The surface this binder covers, on a DUF1311 domain-containing protein from Brucellaceae, is mostly helical: a strip of leucines, alanine and tyrosine, bordered by charged side chains and a proline-rich loop. The binder is a 72-residue miniprotein with three helices. All structures and binding outcomes here are computed, not measured.

The target: MLMGEYFRIGAGIEDYIMHKILYYIVALIFLPSSVMAGNLSENMEKRVLTELANRSGISVSDLQLMLDDCELNKRNMNLCAFQRAIQAELLLGDAIKMTGAKTDSDYAAWKKQLQARCHADADKETGSGAILPNIISECKELAMLAERYTILGAESFPPPPQPPHKWD

The starting binder, our first working design: KPFLPETEEAGRRRMKGFVRYAYRLARALGDEKAARFAERVRRDGEERGYFPYRDKLNVMRLLDRLEEEAAA

In silico complex, binder last:
Amino acid sequence: MLMGEYFRIGAGIEDYIMHKILYYIVALIFLPSSVMAGNLSENMEKRVLTELANRSGISVSDLQLMLDDCELNKRNMNLCAFQRAIQAELLLGDAIKMTGAKTDSDYAAWKKQLQARCHADADKETGSGAILPNIISECKELAMLAERYTILGAESFPPPPQPPHKWD
Amino acid sequence: KPFLPETEEAGRRRMKGFVRYAYRLARALGDEKAARFAERVRRDGEERGYFPYRDKLNVMRLLDRLEEEAAA
């Protein structure tokens, strides 16, 4: 019995992306923007802090103090970079669940490969000792953001009506 | 099914699309500062033949901010 695959109906990717674009536009236009944006932002902030606390072993209250001063020292710089990478990871995970673009095992394998590549790239950097976690975190953030927007089709779908574009 | 761009050229093409999207979204929102930044990144990338790492990261962060602004 393939019940799990049944409710992941893979209509054409173009039709799926079009429905997401229309849903996105409708949500932006018809829902109260301040309430919707505030609620989503607060939920994501809490998810990121919880995950950062779990991975770092630092309490949420201590993290909030440290994350308010990202440039105080190298430890805080690394934690702020780690926070941004976790947010990108959670957003990508949400987009994958929404679109079905990857299975759980494919996403896990993708993250493992990304970690290894970012570590190798960071090892090439001169003077990367105490800030190596920051460099790895930023590498992961970039890749996860790029993958998220690729999955959502951002580089190919039209945004709301806009003025003439200089390089078109 | 590759999860990462297979070549630098494929990665550059994807990044050009993101810069274009950031510009269009910034213009649609009336965010002139964001639009000028995206235009600068596009121009510099075209002149250099690649996007500096920091520009790539900043464009992706800009997209997150612009999408958040659009949702507000």
């Amino acid at each position: 019995m393939l019940m799990g695959e049944y409710f992941r109906i893979g209509a054409g990717i173009e039709d799926y992306i079009m429905h997401k674009i229309l849903y996105y536009i409708v949500a932006l236009i018809f829902l109260p923007s301040s309430v919707m944006a505030g609620n989503l932002s607060e939920n994501m902030e809490k998810r990121v802090l919880t995950e950062l606390a779990n991975r770092s072993g630092i309490s949420v209250s201590d993290l909030q103090l440290m994350l308010d001063d990202c440039e105080l020292n190298k430890r805080n710089m690394n934690l702020c970079a780690f926070q941004r990478a976790i947010q990108a990871e959670l957003l990508l995970g949400d987009a994958i669940k929404m679109t079905g673009a990857k299975t759980d095992s494919d996403y896990a394998a993708w993250k493992k490969q990304l970690q290894a590549r970012c570590h190798a790239d960071a090892d090439k950097e001169t003077g990367s000792g105490a800030i190596l976690p920051n460099i790895i975190s930023e590498c992961k953030e970039l890749a996860m953001l790029a993958e998220r927007y690729t999955i959502l089709g951002a580089e190919s779908f039209p945004p709301p009506p806009q003025p003439p574009h200089k390089w078109d | 099914k590759p999860f990462l761009p297979e070549t630098e050229e494929a990665g550059r093409r994807r990044m050009k699309g993101f810069v274009r999207y950031a510009y269009r979204l910034a213009r649609a929102l009336g965010d002139e500062k964001a639009a000028r930044f995206a235009e600068r990144v596009r121009r510099d990338g075209e002149e250099r033949g690649y996007f500096p790492y920091r520009d790539k990261l900043n464009v992706m962060r800009l997209l997150d901010r612009l999408e958040e602004e659009a949702a507000a």

The first design combines F3V, R24Y, L57V and A70R, and predicted binding is greatly diminished. Beforehand, binder F3 rests on target W110, binder R24 on target P159, and binder L57 on target E138, E141 and L142. The smaller valines may leave gaps, but the variant cannot be placed reliably.

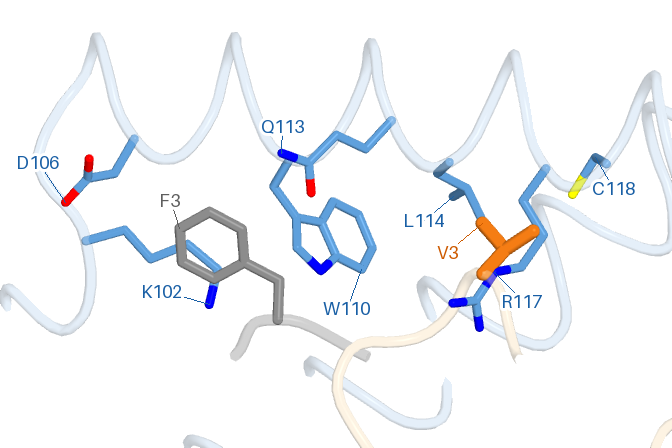
F3V overlaid on the earlier pose near target W110 and R117, with the old side chain gray, the new orange and target residues blue. Only one of the repeated predictions is pictured each time, with dashes for its possible hydrogen bonds; the text counts only contacts that most of the models share.

R27V with Y53T is a large predicted loss for binding. Binder Y53 lies against target L142 and hydrogen-bonds to the backbone of target E138 and C139; threonine does neither. Binder position 27 stays off the interface, so losing the tyrosine is the likelier cause.

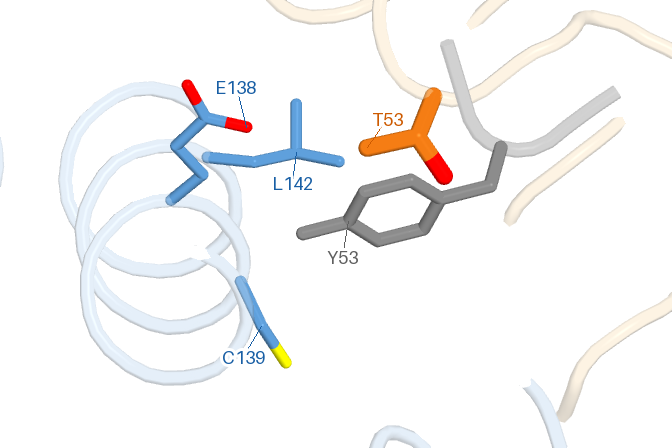
Y53T beside target E138, C139 and L142.

Relative to the working design, L4A, A28V, K56L and E67V make a better predicted binder. Leucine replaces a charge beside target L142, and binder V67 touches target F30 as well as Y149, plausibly suiting these greasy patches. Binder position 4 lets go of target W110 and R117, while binder F3 gains target L92 and I96. All four replacements carry forward.

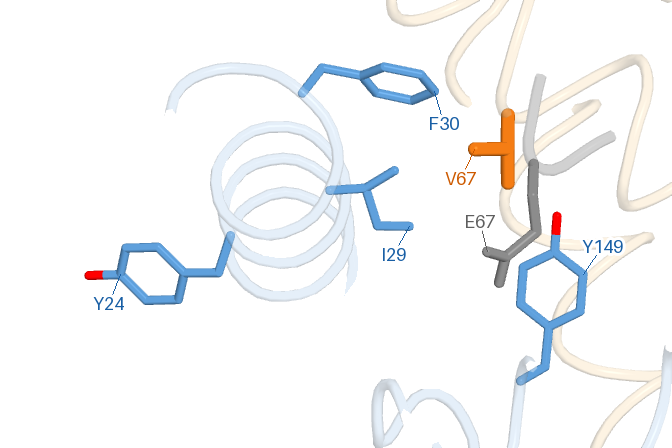
E67V near target F30 and Y149.

Versus this new working design, the F3I and R61H variant is predicted to be much weaker. Binder F3 nestles among target L92, I96, Y107 and W110, where isoleucine finds no hold. Binder H61 offers a hydrogen bond to target E141 in place of arginine's salt bridges to E138 and E141. Either loss could matter.

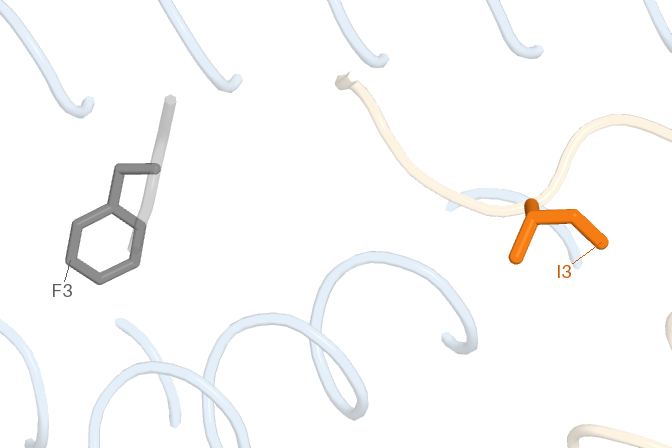
F3I, with the old binder overlaid on the new pose and no target residue close enough to draw.

F3A, R13P and E39V are expected to render the binder far less potent at binding. Alanine gives up the phenyl ring's contacts, and proline may disrupt the binder's first helix. New packing between binder V39 and target W167 and D168 apparently cannot compensate.

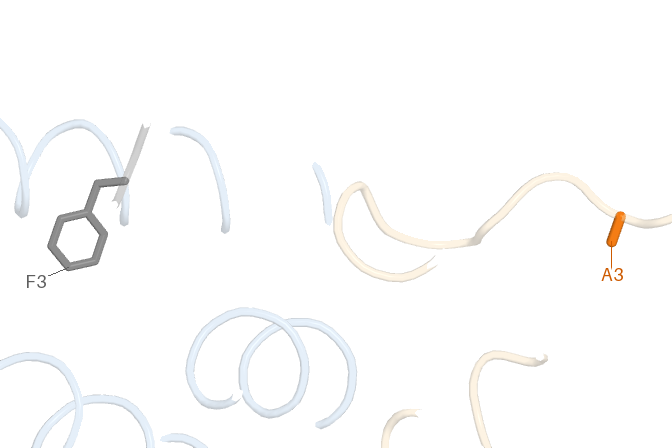
F3A, with the old binder overlaid on the new pose and no target residue in range.

With E39F, R54E and D64Y, modelled binding is sharply diminished. No dependable pose emerges, but two replacements remove complementary charges: binder R54 pairs with target E138, and binder D64 with target R148. Glutamate at 54 could turn attraction into repulsion.

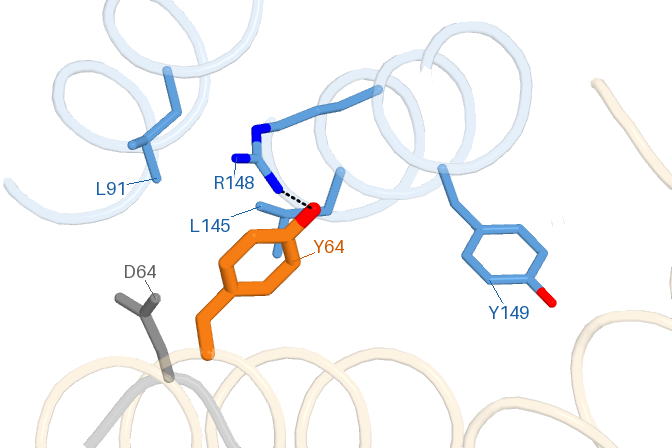
D64Y near target L145, R148 and Y149.

M15F, L56H and D64I are a heavy predicted loss. Histidine brings polarity beside target L142, and isoleucine cannot reproduce aspartate's bonds to target R148 and Y149. These explanations remain guesses, since the binder's placement is uncertain.

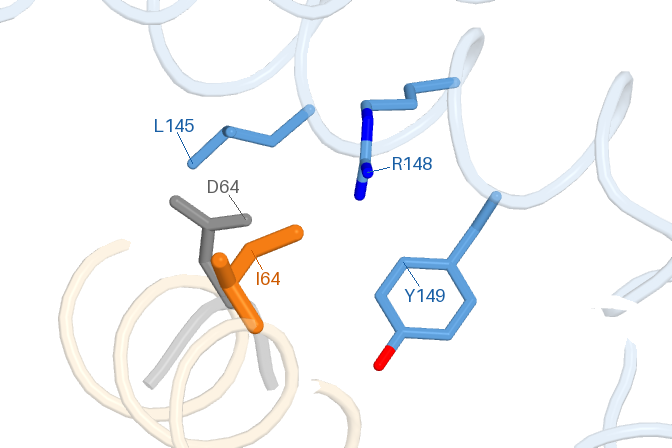
D64I beside target L145, R148 and Y149.

Relative to the working design, P2R, A4L, Y53L and V67R make a much poorer predicted binder. Binder L53 still touches target L142 but lacks tyrosine's hydrogen bonds. Binder positions 2, 3 and 67 also shed hydrophobic contacts, so the damage may be shared, even though binder L4 reaches target C139.

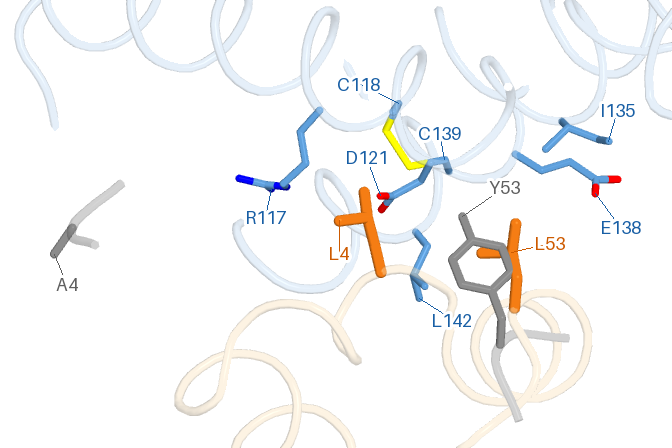
Y53L and A4L around target E138, C139 and L142.

The K16I and M60Y variant is, by prediction, much the weaker binder. Binder position 16 makes no lasting contact. Tyrosine at 60 keeps methionine's target partners, L142, L145 and Y149, but the binder moves and its R14, F18 and Y21 each lose an interaction. The rigid ring may be levering the first helix out of position.

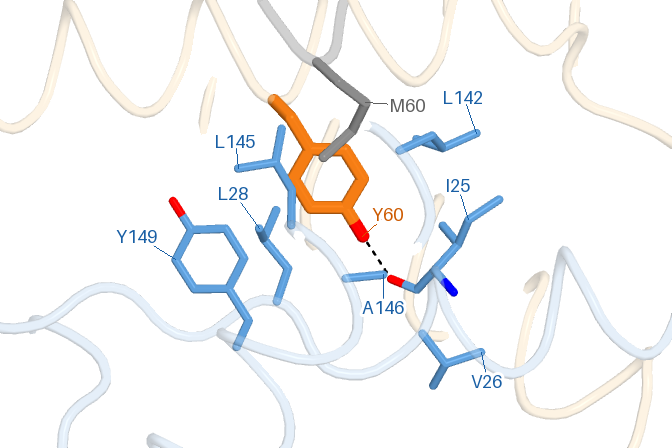
M60Y among target L142, L145, A146 and Y149.

D44E and Y53F are predicted to render the binder more potent at binding. Binder F53 lies against target E138, C139 and L142 without tyrosine's hydrogen bonds, suggesting that the ring matters more than the hydroxyl. Binder position 44 stays off the interface, though an indirect contribution is possible. Both replacements join the working design.

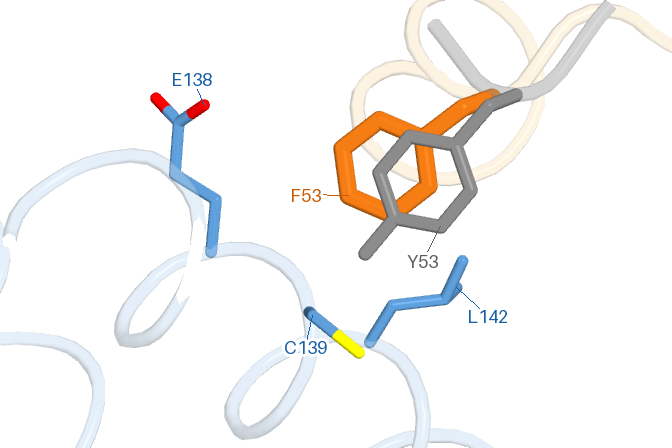
Y53F against target E138, C139 and L142.

In the F3L, P5A, L56F and L57A mutant, computed binding drops steeply. Binder positions 3, 56 and 57 all converge on target L142 in the working design. Reshaping them together may spoil that fit, although there is no trustworthy pose to check.

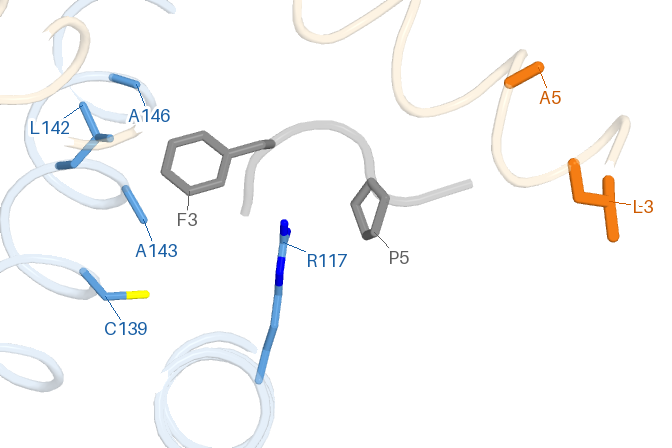
F3L and P5A overlaid on the earlier pose near target R117 and L142.

F18Y, R27P and F53S amount to a major predicted loss. Serine removes the ring covering target C139 and L142, tyrosine adds a hydroxyl near target A146 and Y149, and proline risks breaking the binder's first helix. The complex is too uncertain to tell these effects apart.

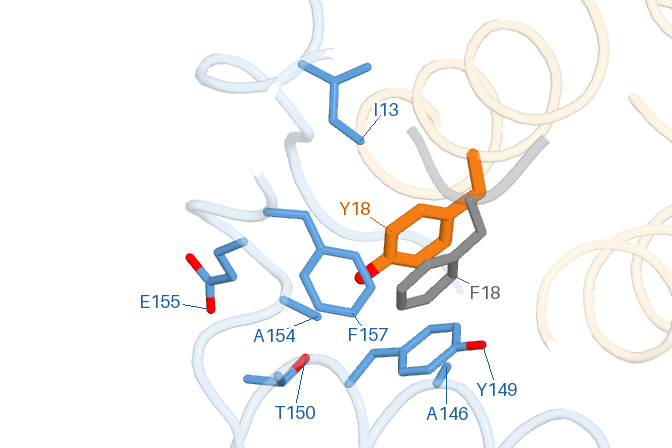
F18Y near target A146, Y149 and T150.

Compared with the working design, M60Y and D64E make a far poorer predicted binder. Binder Y60 loses methionine's contact with target Y149. Binder E64 keeps its charge but not the salt bridge to target R148 or the hydrogen bond to Y149, hinting that side-chain length matters here.

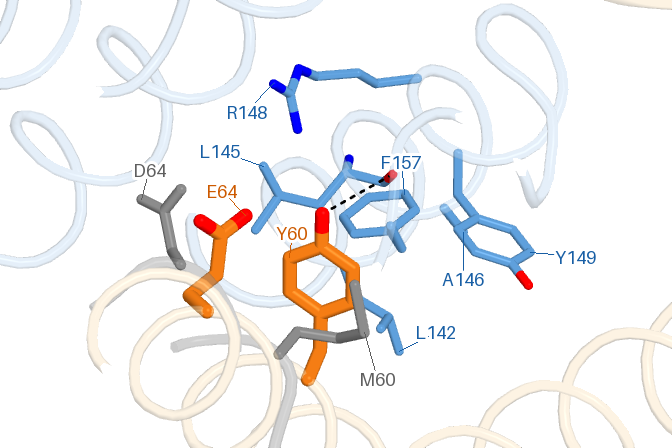
M60Y and D64E near target L145, R148 and Y149.

The variant carrying F18M, Y23F, L57Y and D64Q is expected to bind much more weakly. Binder Y57 gains hydrogen bonds to target R84 and E141 but leaves L142. Binder M18 and Q64 both lose target Y149, so the new polar bonds may be poor payment for loosening the hold on the central strip.

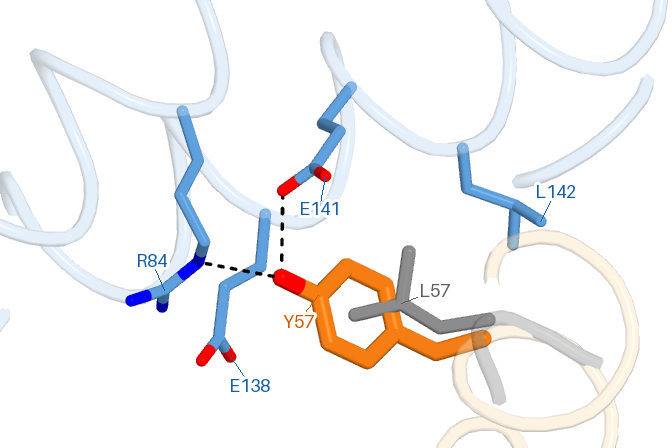
L57Y near target R84, E141 and L142, with the old binder overlaid on the new pose.

K16L, Y21A and D64N render the binder more potent in modelled binding. Binder N64 gives up the salt bridge to target R148, yet keeps the hydrogen bond to Y149 and settles against it and L145. A short polar side chain thus seems sufficient. Binder positions 16 and 21 have little or no contact, but binder F18 and R24 gain interactions, so no single replacement earns the credit. All three are kept.

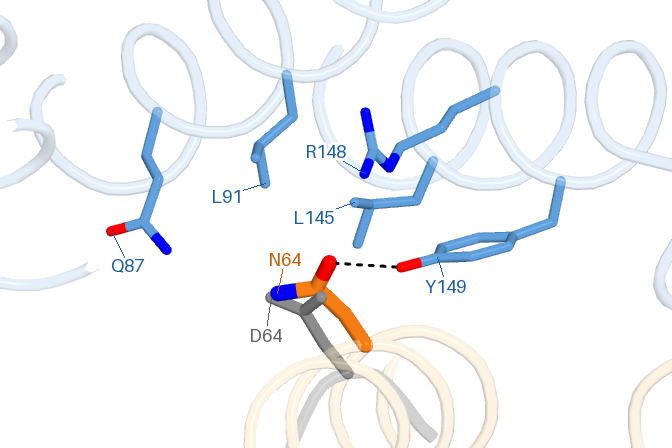
D64N beside target L145, R148 and Y149.

With E39D, E46Q and N64K, predicted binding is diminished. Binder positions 39 and 46 stay clear of the target. Lysine leaves target L145 and Y149 for a salt bridge with E141, near the like charge of target R84, which is probably an unfavorable exchange.

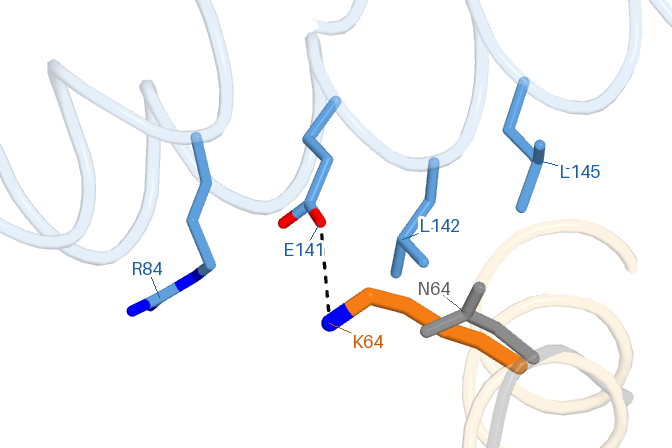
N64K near target R84 and E141, with the old binder overlaid on the new pose.

F3E, A4E and R24Y are predicted to be about binding-neutral. Binder F3 only grazes the target in this working design, so it may have little to lose. Binder Y24 trades arginine's hydrogen bond to the target F157 backbone for packing against target I21, F157 and P160. The working design stands.

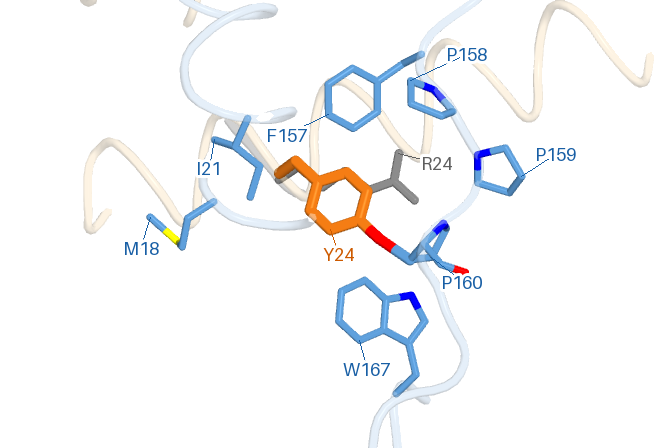
R24Y near target I21, F157 and P160.

Relative to the working design, P2F and R42M make a roughly equivalent predicted binder. Binder F2 reaches target L142 and binder M42 meets target W167, while binder R24 loses its hydrogen bond. The added contacts bring no evident benefit, and neither replacement is kept.

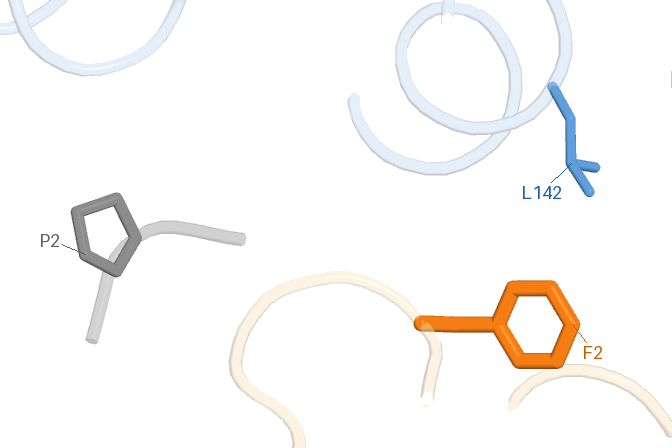
P2F beside target L142, with the old binder overlaid on the new pose.

The Y23A and R42M variant is predicted to bind about as well as the working design. Neither binder position holds the target before or after, which may explain the tolerance despite some rearranged contacts elsewhere. These replacements are also left behind.

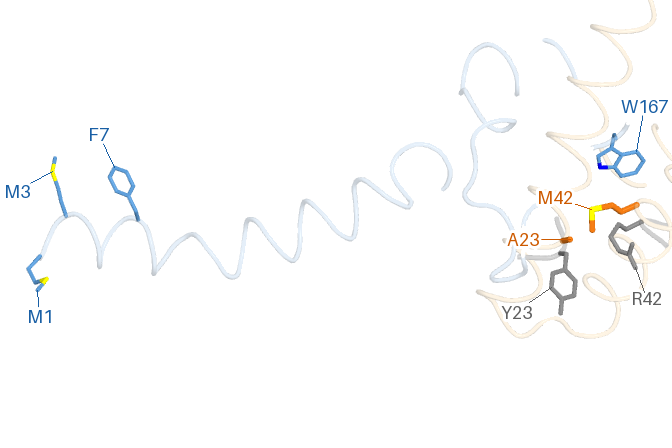
R42M and Y23A near target F7 and W167.

The best design overall therefore carries L4A, K16L, Y21A, A28V, D44E, Y53F, K56L, D64N and E67V. Its interface is modelled with confidence, and its predicted binding is far better than the start's.

Its sequence: KPFAPETEEAGRRRMLGFVRAAYRLARVLGDEKAARFAERVRREGEERGYFPFRDLLNVMRLLNRLVEEAAA

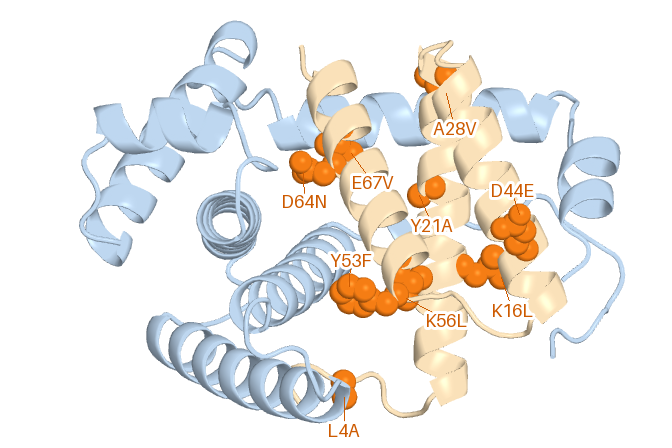
The final complex, with the target pale blue, the binder pale orange and side chains that differ from the start as orange spheres.

The predictions favor a binder whose third helix lays hydrophobic side chains along target L142, L145 and Y149. That means an aromatic ring at binder position 53, leucines at 56, 57 and 63, flexible methionine at 60 and valine at 67, supported by F18 from the first helix. Binder position 64 does best with a short hydrogen-bonding partner for target Y149, either asparagine or aspartate. Along the edge, binder R54 and R61 meet the negative charges of target E138 and E141.

The predictions disfavor designs that remove the ring at binder position 53, put tyrosine at 60, resize L57, lengthen or bulk up 64, give up the edge arginines or introduce proline into the first helix. Binder F3 depends on context: designs replacing it fare badly where it is packed against the target, but not where it merely brushes past. Because every design changes several residues at once, these preferences are inferences, firmest where the same pattern recurs.